An aspartate stands out on one helix of the target, a negative charge beside a largely nonpolar patch of helix and loop. The target is a ketosteroid isomerase-like protein from Pseudonocardiaceae, and the design facing it is an 83-residue minibinder. Every structure and outcome here is computed, and none has been confirmed by experiment.

Target sequence: MSSSDADEVVRAYLDAVGALDLEALADTLADDVVMDLPYAPPGFPRRVEGKADVTAFFAGMPAMITPLRFHDYRLDALADDPGSIVAQYASDARILATDRPYRNSYIARFRVRGGAITWFAEYFDPVTLVEALGGTVTMPGQEVPT

Starting binder: SSYREVVRAVAEEYREAGFEVEVDGERMRVRFPEGVVEAEFEGDELVARRDGEVIDVPFALNLTPDLAKFLAVNIYLAAKNNR

The two are predicted to dock like this:
Amino acid sequence: MSSSDADEVVRAYLDAVGALDLEALADTLADDVVMDLPYAPPGFPRRVEGKADVTAFFAGMPAMITPLRFHDYRLDALADDPGSIVAQYASDARILATDRPYRNSYIARFRVRGGAITWFAEYFDPVTLVEALGGTVTMPGQEVPT
Amino acid sequence: SSYREVVRAVAEEYREAGFEVEVDGERMRVRFPEGVVEAEFEGDELVARRDGEVIDVPFALNLTPDLAKFLAVNIYLAAKNNR
Repeated sequence: MSSSDADEVVRAYLDAVGALDLEALADTLADDVVMDLPYAPPGFPRRVEGKADVTAFFAGMPAMITPLRFHDYRLDALADDPGSIVAQYASDARILATDRPYRNSYIARFRVRGGAITWFAEYFDPVTLVEALGGTVTMPGQEVPT
Repeated sequence: SSYREVVRAVAEEYREAGFEVEVDGERMRVRFPEGVVEAEFEGDELVARRDGEVIDVPFALNLTPDLAKFLAVNIYLAAKNNR
């Protein structure tokens, strides 16, 4: 697989998630895809296995958040594995329950085989997510809001 | 809105998906292939347990019935992956 083919699949995934286009999203995923979210805070899954379950996770998001509107993509293929892509991107959404903006920065690694994502790990700032959801993260010695 | 309404809305998502579910006030019990999950409010949080162990459930402020799909999916995923 050429790096430009893998690049196109990952961009299609990012576009689909950012717009919450579940059909387009599913088209980018292998049936046995694995999604890892290693920095997900408590209450969010850290690993989801299978296309149906990954799609279900994203299908549940509109109850909580507006479309992520992923933007500012930078994609780089691994030199020794052009089917592996490192992507950096940003989100610009709003959490429904708090009416707070959710603007995060991401780095992710994707493995693309046969025109589909077989595995990815997405890393984001959990502090940004927790605060958008209405939580508070404080430095030691900082006064806690009441 | 009462926590009863949240529980009923989540349970309805499970019924529509074909799961066996029972509701009793602010508490529900649902049968997944991975086992039986019980969810109830403890304070202002919806807490889910499988075999007596708390499973991770999404943090959310101002829990309302509108969050039912989000909560239902994430409880299911947590129950499936909590091994």

In the starting model, the binder's second helix lays L67, K69, F70, V73 and L77 across the patch, while its K80 forms a salt bridge with that aspartate, D53. A binder loop rests against target L133 and G134. Each round makes one or more swaps in the baseline, meaning the best design so far.

Q: Binder V57, on a strand, grazes target G43; L61, in the loop, rests on target G134; and D66, on the helix, brushes target A63. What happens to predicted binding if we go with V57A, L61I and D66Y?

A: It gets much weaker. The variant has no reliable modelled placement on the target, and the loss cannot be assigned to any one swap.

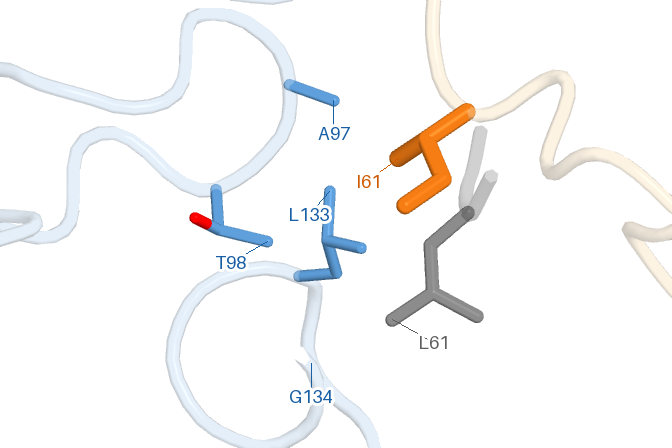
The L61I swap, with the old side chain in gray, the new one in orange, and target A97, T98, L133 and G134 in blue. Here and below, any dashes link polar atoms that lie close in one sampled model; only those that persist from model to model count as bonds in the text.

Q: Binder T64 lies in the loop and makes no lasting contact with the target. Does T64P weaken or strengthen the modelled grip?

A: It weakens it greatly, leaving the binder's position uncertain. Proline lacks threonine's hydroxyl and backbone NH, so it may disturb the turn into the second helix.

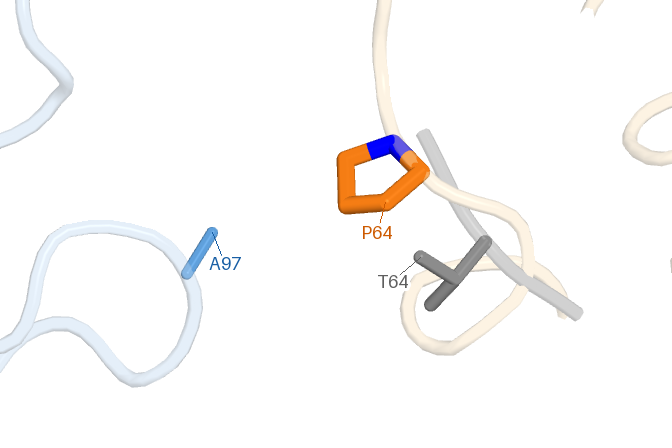
T64P shown with target A97.

Q: Binder L61 sits against G134 in a target loop. Is predicted binding gained or reduced with L61W?

A: Reduced. No dependable arrangement of the complex emerges, but the large indole may be hard to fit so close to the target's backbone.

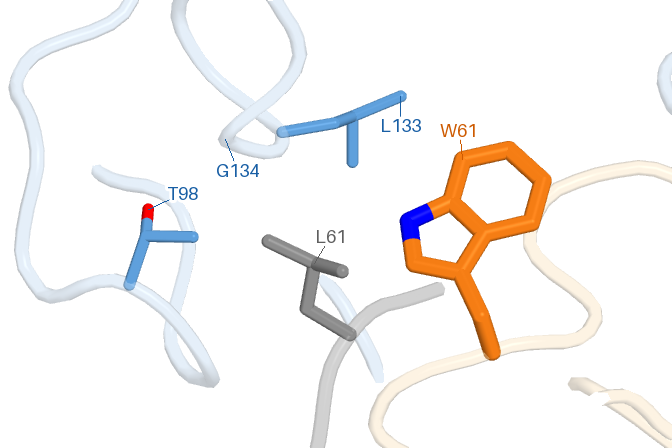
L61W laid onto the earlier design's pose, near target T98, L133 and G134.

Q: The same leucine, resting on target G134, now becomes proline. Does the L61P variant show enhanced predicted affinity over the baseline?

A: Yes, greatly enhanced, and L61P is carried forward. P61 only skims target L133, while binder Y76, on the helix, gains a hydrogen bond to target D53. With so little direct contact, the proline may help by holding the loop in a shape that seats the rest of the binder better.

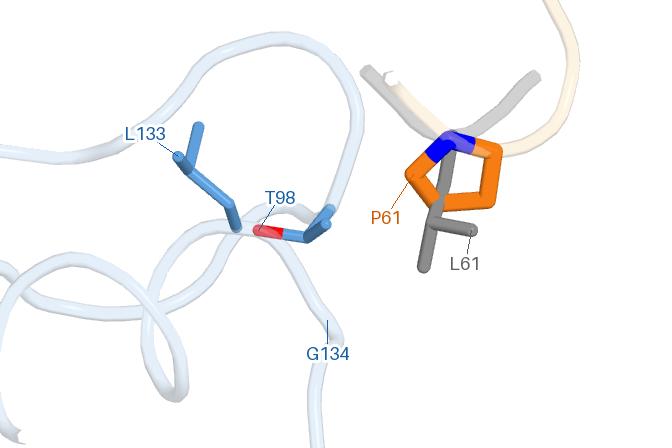
L61P beside target T98, L133 and G134.

Q: Binder T64 has no regular partner, D66 brushes target A63, and N81, at the helix's far end, starts out hydrogen-bonded to the backbone of target R47. Any predicted binding penalty from T64P, D66A and N81Y together?

A: Yes, a heavy one, and the contacts are too uncertain to read. T64P is harmful alone in the starting design and could account for this, so the round says little about the other swaps.

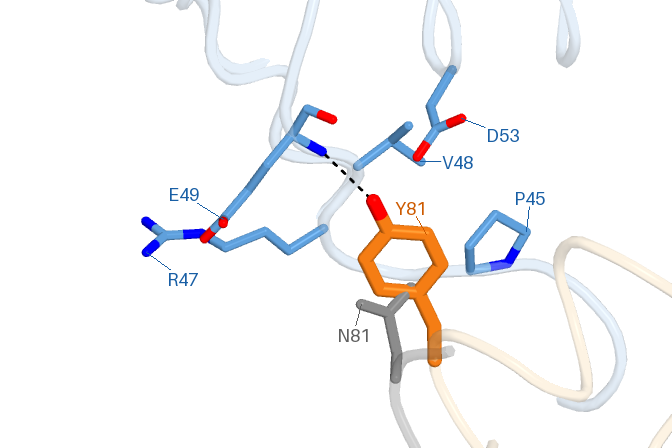
N81Y with target P45, R47, V48, E49 and D53.

Q: On the binder's helix, K69 lies against target A59 and G60. What happens to computed binding with K69G?

A: It falls sharply, and the binder finds no convincing seat. Glycine removes the side chain that covers these small residues and probably loosens the helix too.

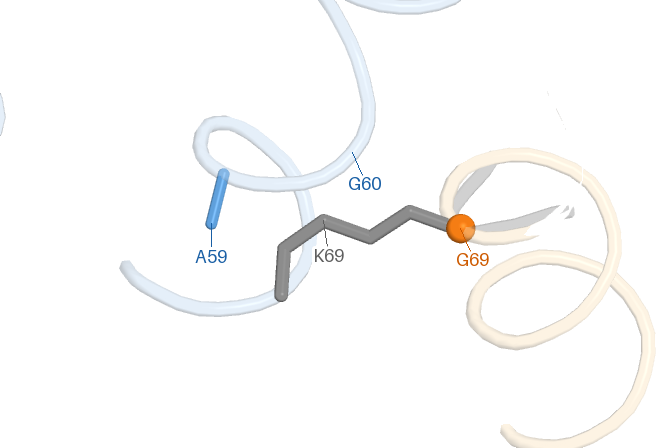
K69G overlaid on the earlier design's pose, with target A59 and G60.

Q: Binder Y76 leans on target D53 and hydrogen-bonds to it. Does Y76R weaken or strengthen the predicted grip?

A: It weakens it considerably. R76 keeps no stable contact with the target, although binder L67 picks up target A63. Arginine might seem a natural partner for aspartate, but the stiffer tyrosine probably positions its polar group better.

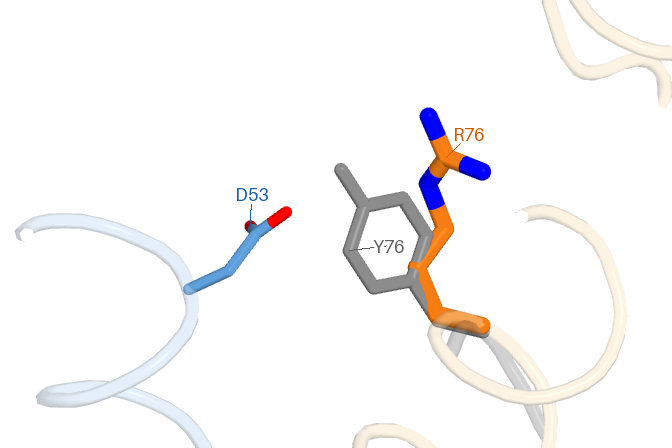
Y76R and target D53.

Q: On the binder's strand, D56 touches target P42 and hydrogen-bonds to the backbone of target G43, which binder V57 grazes. Binder Y76 bonds to target D53. Is modelled binding gained or reduced with D56L, V57R and Y76F?

A: Reduced. L56 settles on target G43 and F44, R57 skims target P42 and G43, and F76 hardly reaches D53. Binder N62 and N74 gain hydrogen bonds to the target backbone at L133 and G43 respectively, and N74 also meets target P45. Losing the bonds made by D56 and Y76 may outweigh these gains, though the swaps are not tested separately.

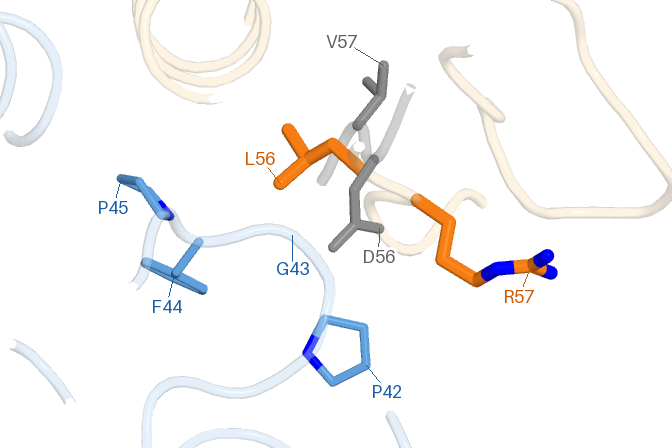
D56L and V57R alongside target P42, G43, F44 and P45.

Q: Binder K69 still covers target A59 and G60. Does the K69I variant show enhanced computed affinity over the baseline?

A: No, it is much diminished, and the docking becomes unreliable. Being nonpolar is apparently not enough here. Isoleucine is shorter than lysine, uncharged and branched near the backbone, and any of these differences could matter.

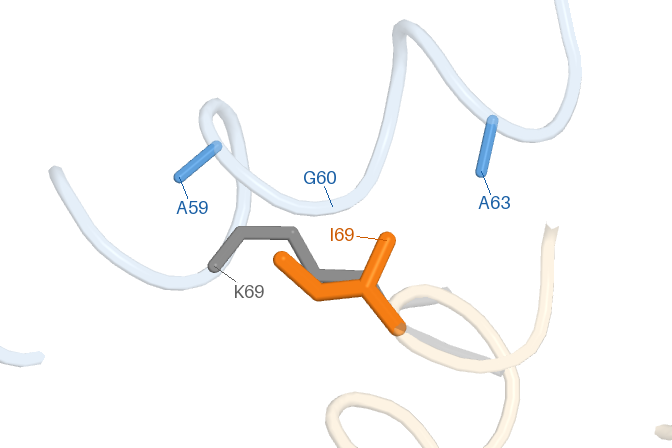
K69I placed on the earlier design's pose, near target A59, G60 and A63.

Q: Along the binder's helix, N74 lightly touches target G43, F44, P45 and F57, while Y76 and K80 hold target D53 by a hydrogen bond and a salt bridge. Any predicted binding penalty from N74S, Y76Q and K80L?

A: Yes, a large one, with no trustworthy placement. Changing the aspartate's polar partners together is a plausible cause, but the smaller side chain at 74 may contribute.

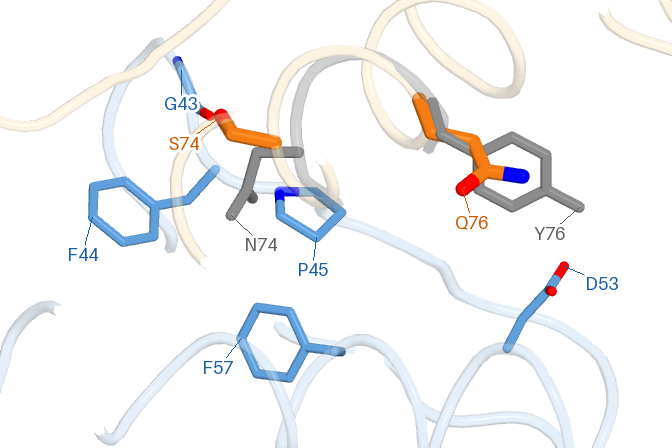
N74S and Y76Q laid onto the earlier design's pose, with target G43, F44, P45, D53 and F57.

Q: A60, in the binder's loop, has no consistent contact with the target. What happens to predicted binding if we go with A60F?

A: It improves, and A60F joins L61P in the baseline. The new ring nestles against target M64, A97 and L133, probably covering nonpolar surface that alanine is too short to reach.

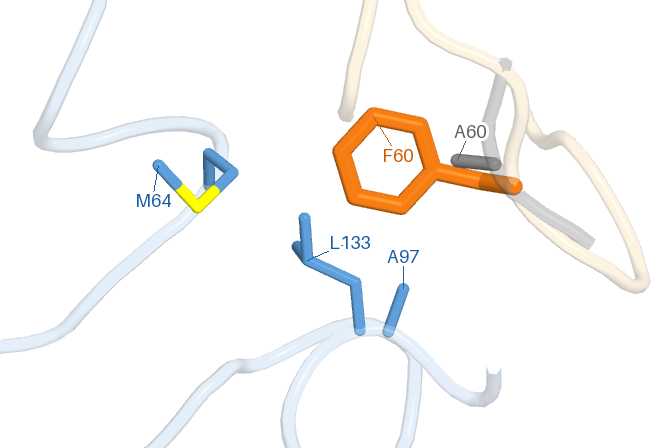
A60F with target M64, A97 and L133.

Q: Binder K69 carries a positive charge and lies over target A59 and G60. Does K69D weaken or strengthen the modelled grip?

A: It weakens it severely, and the complex is poorly defined. Glycine, isoleucine and aspartate all lose here, so charge reversal cannot be the whole explanation. Lysine's reach, its positive charge or its ease in a helix may be what they lack.

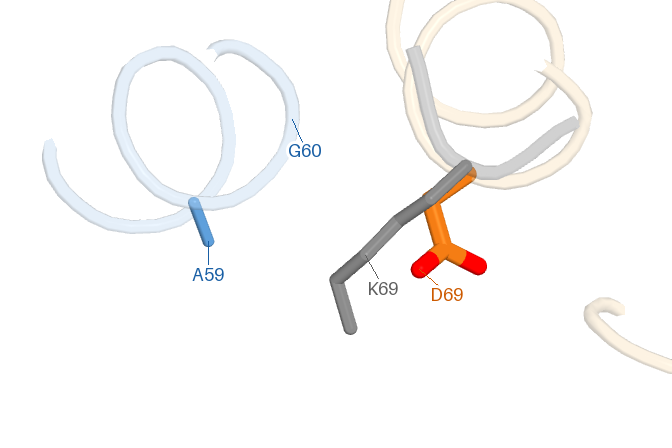
K69D opposite target A59 and G60.

Q: In the current baseline, binder N81 only brushes target R47. Is predicted binding gained or reduced with N81S?

A: Neither; it is about the same, and the baseline keeps N81. Serine makes no lasting contact, which suggests that the asparagine's light touch contributes little.

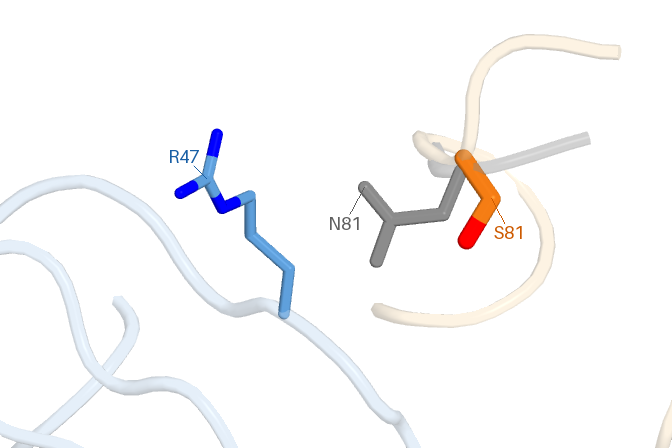
N81S near target R47.

Q: F70, on the binder's helix, presses against target F44, G60 and M64. Does the F70Q variant show enhanced predicted affinity over the baseline?

A: No, it is greatly diminished, and the binder cannot be placed with confidence. A flexible polar amide is probably a poor substitute for a flat ring against phenylalanine and methionine.

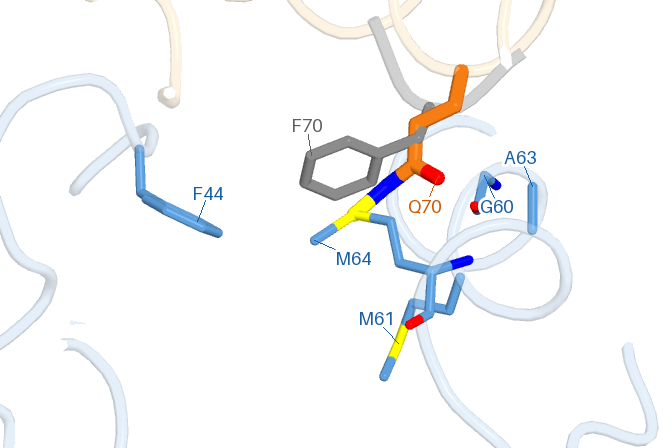
F70Q among target F44, G60, M61, A63 and M64.

Q: Binder P58, on the strand, rests on target G43; F60 meets target M64, A97 and L133; and N81 grazes target R47. Any computed binding penalty from P58F, F60W and N81Y?

A: None; it is a bonus, and all three enter the baseline. F58 stays on G43, and W60 lies against target F44 and L133. Y81 spreads over target V48, E49 and D53, hydrogen-bonding to D53 and the backbone of E49.

Elsewhere, binder V57 gains a backbone-to-backbone hydrogen bond with G43, and binder F59 meets target P42 and V130. Binder K69 gives up its packing on target A59, and Y76 its bond to D53. Y81 may be taking over that role as the binder shifts, but no single swap can claim the gain.

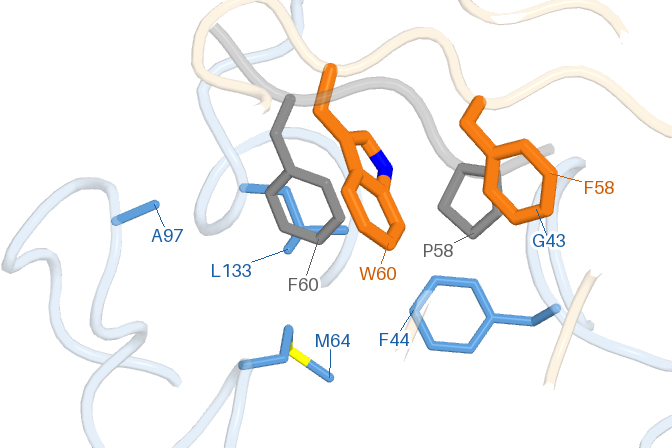
F60W and P58F with target G43, F44, M64, A97 and L133.

Q: D66, early in the binder's second helix, makes only glancing contact with target A63. What happens to predicted binding with D66W?

A: It gets much weaker. Yet W66 reaches target L96, binder N74 bonds to the backbone of target G43, and binder L77 meets target P45, so the contacts do not explain the loss. One possibility is that aspartate stabilizes the start of the helix.

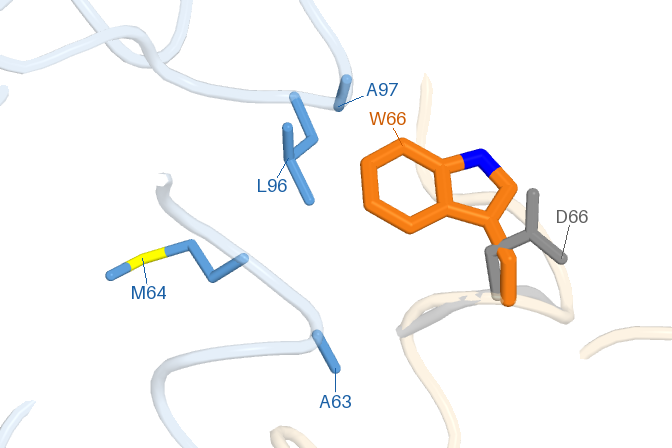
D66W with target A63, M64, L96 and A97.

The best design overall carries P58F, A60W (by way of A60F), L61P and N81Y. It is predicted to bind far better than the start, and its interface is modelled with confidence.

Final binder: SSYREVVRAVAEEYREAGFEVEVDGERMRVRFPEGVVEAEFEGDELVARRDGEVIDVFFWPNLTPDLAKFLAVNIYLAAKYNR

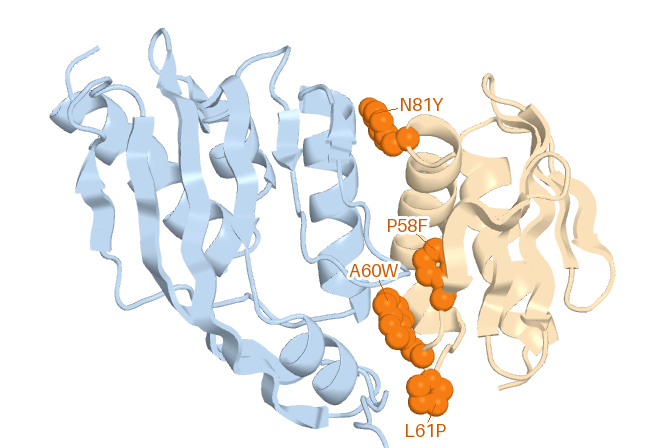
The whole final complex, with the target in pale blue, the binder in pale orange, and side chains that differ from the start as orange spheres.

Against this target, the predictions favor a binder helix with a nonpolar face. Aromatic F70 covers target F44, G60 and M64. Binder L67, V73 and L77, which are never varied, extend that face over target M64, A56 and F57 respectively. Target D53 is best served by polar partners: binder K80 for a salt bridge and a tyrosine for a hydrogen bond, first at 76 and finally at 81.

In the binder's loop, the predictions favor an aromatic ring at 60 against target L133 and proline at 61, with F59 on target P42 and V130. The adjoining strand holds target G43 through hydrogen bonds from D56 and the V57 backbone, with F58 alongside.

They disfavor glutamine at binder position 70, arginine at 76, proline at 64, and tryptophan at 61 or 66. They also favor keeping lysine at 69 over glycine, isoleucine or aspartate, although it is not a main contact in the final model. Added contacts alone are a poor guide, since a variant can gain them and still be predicted to bind less well.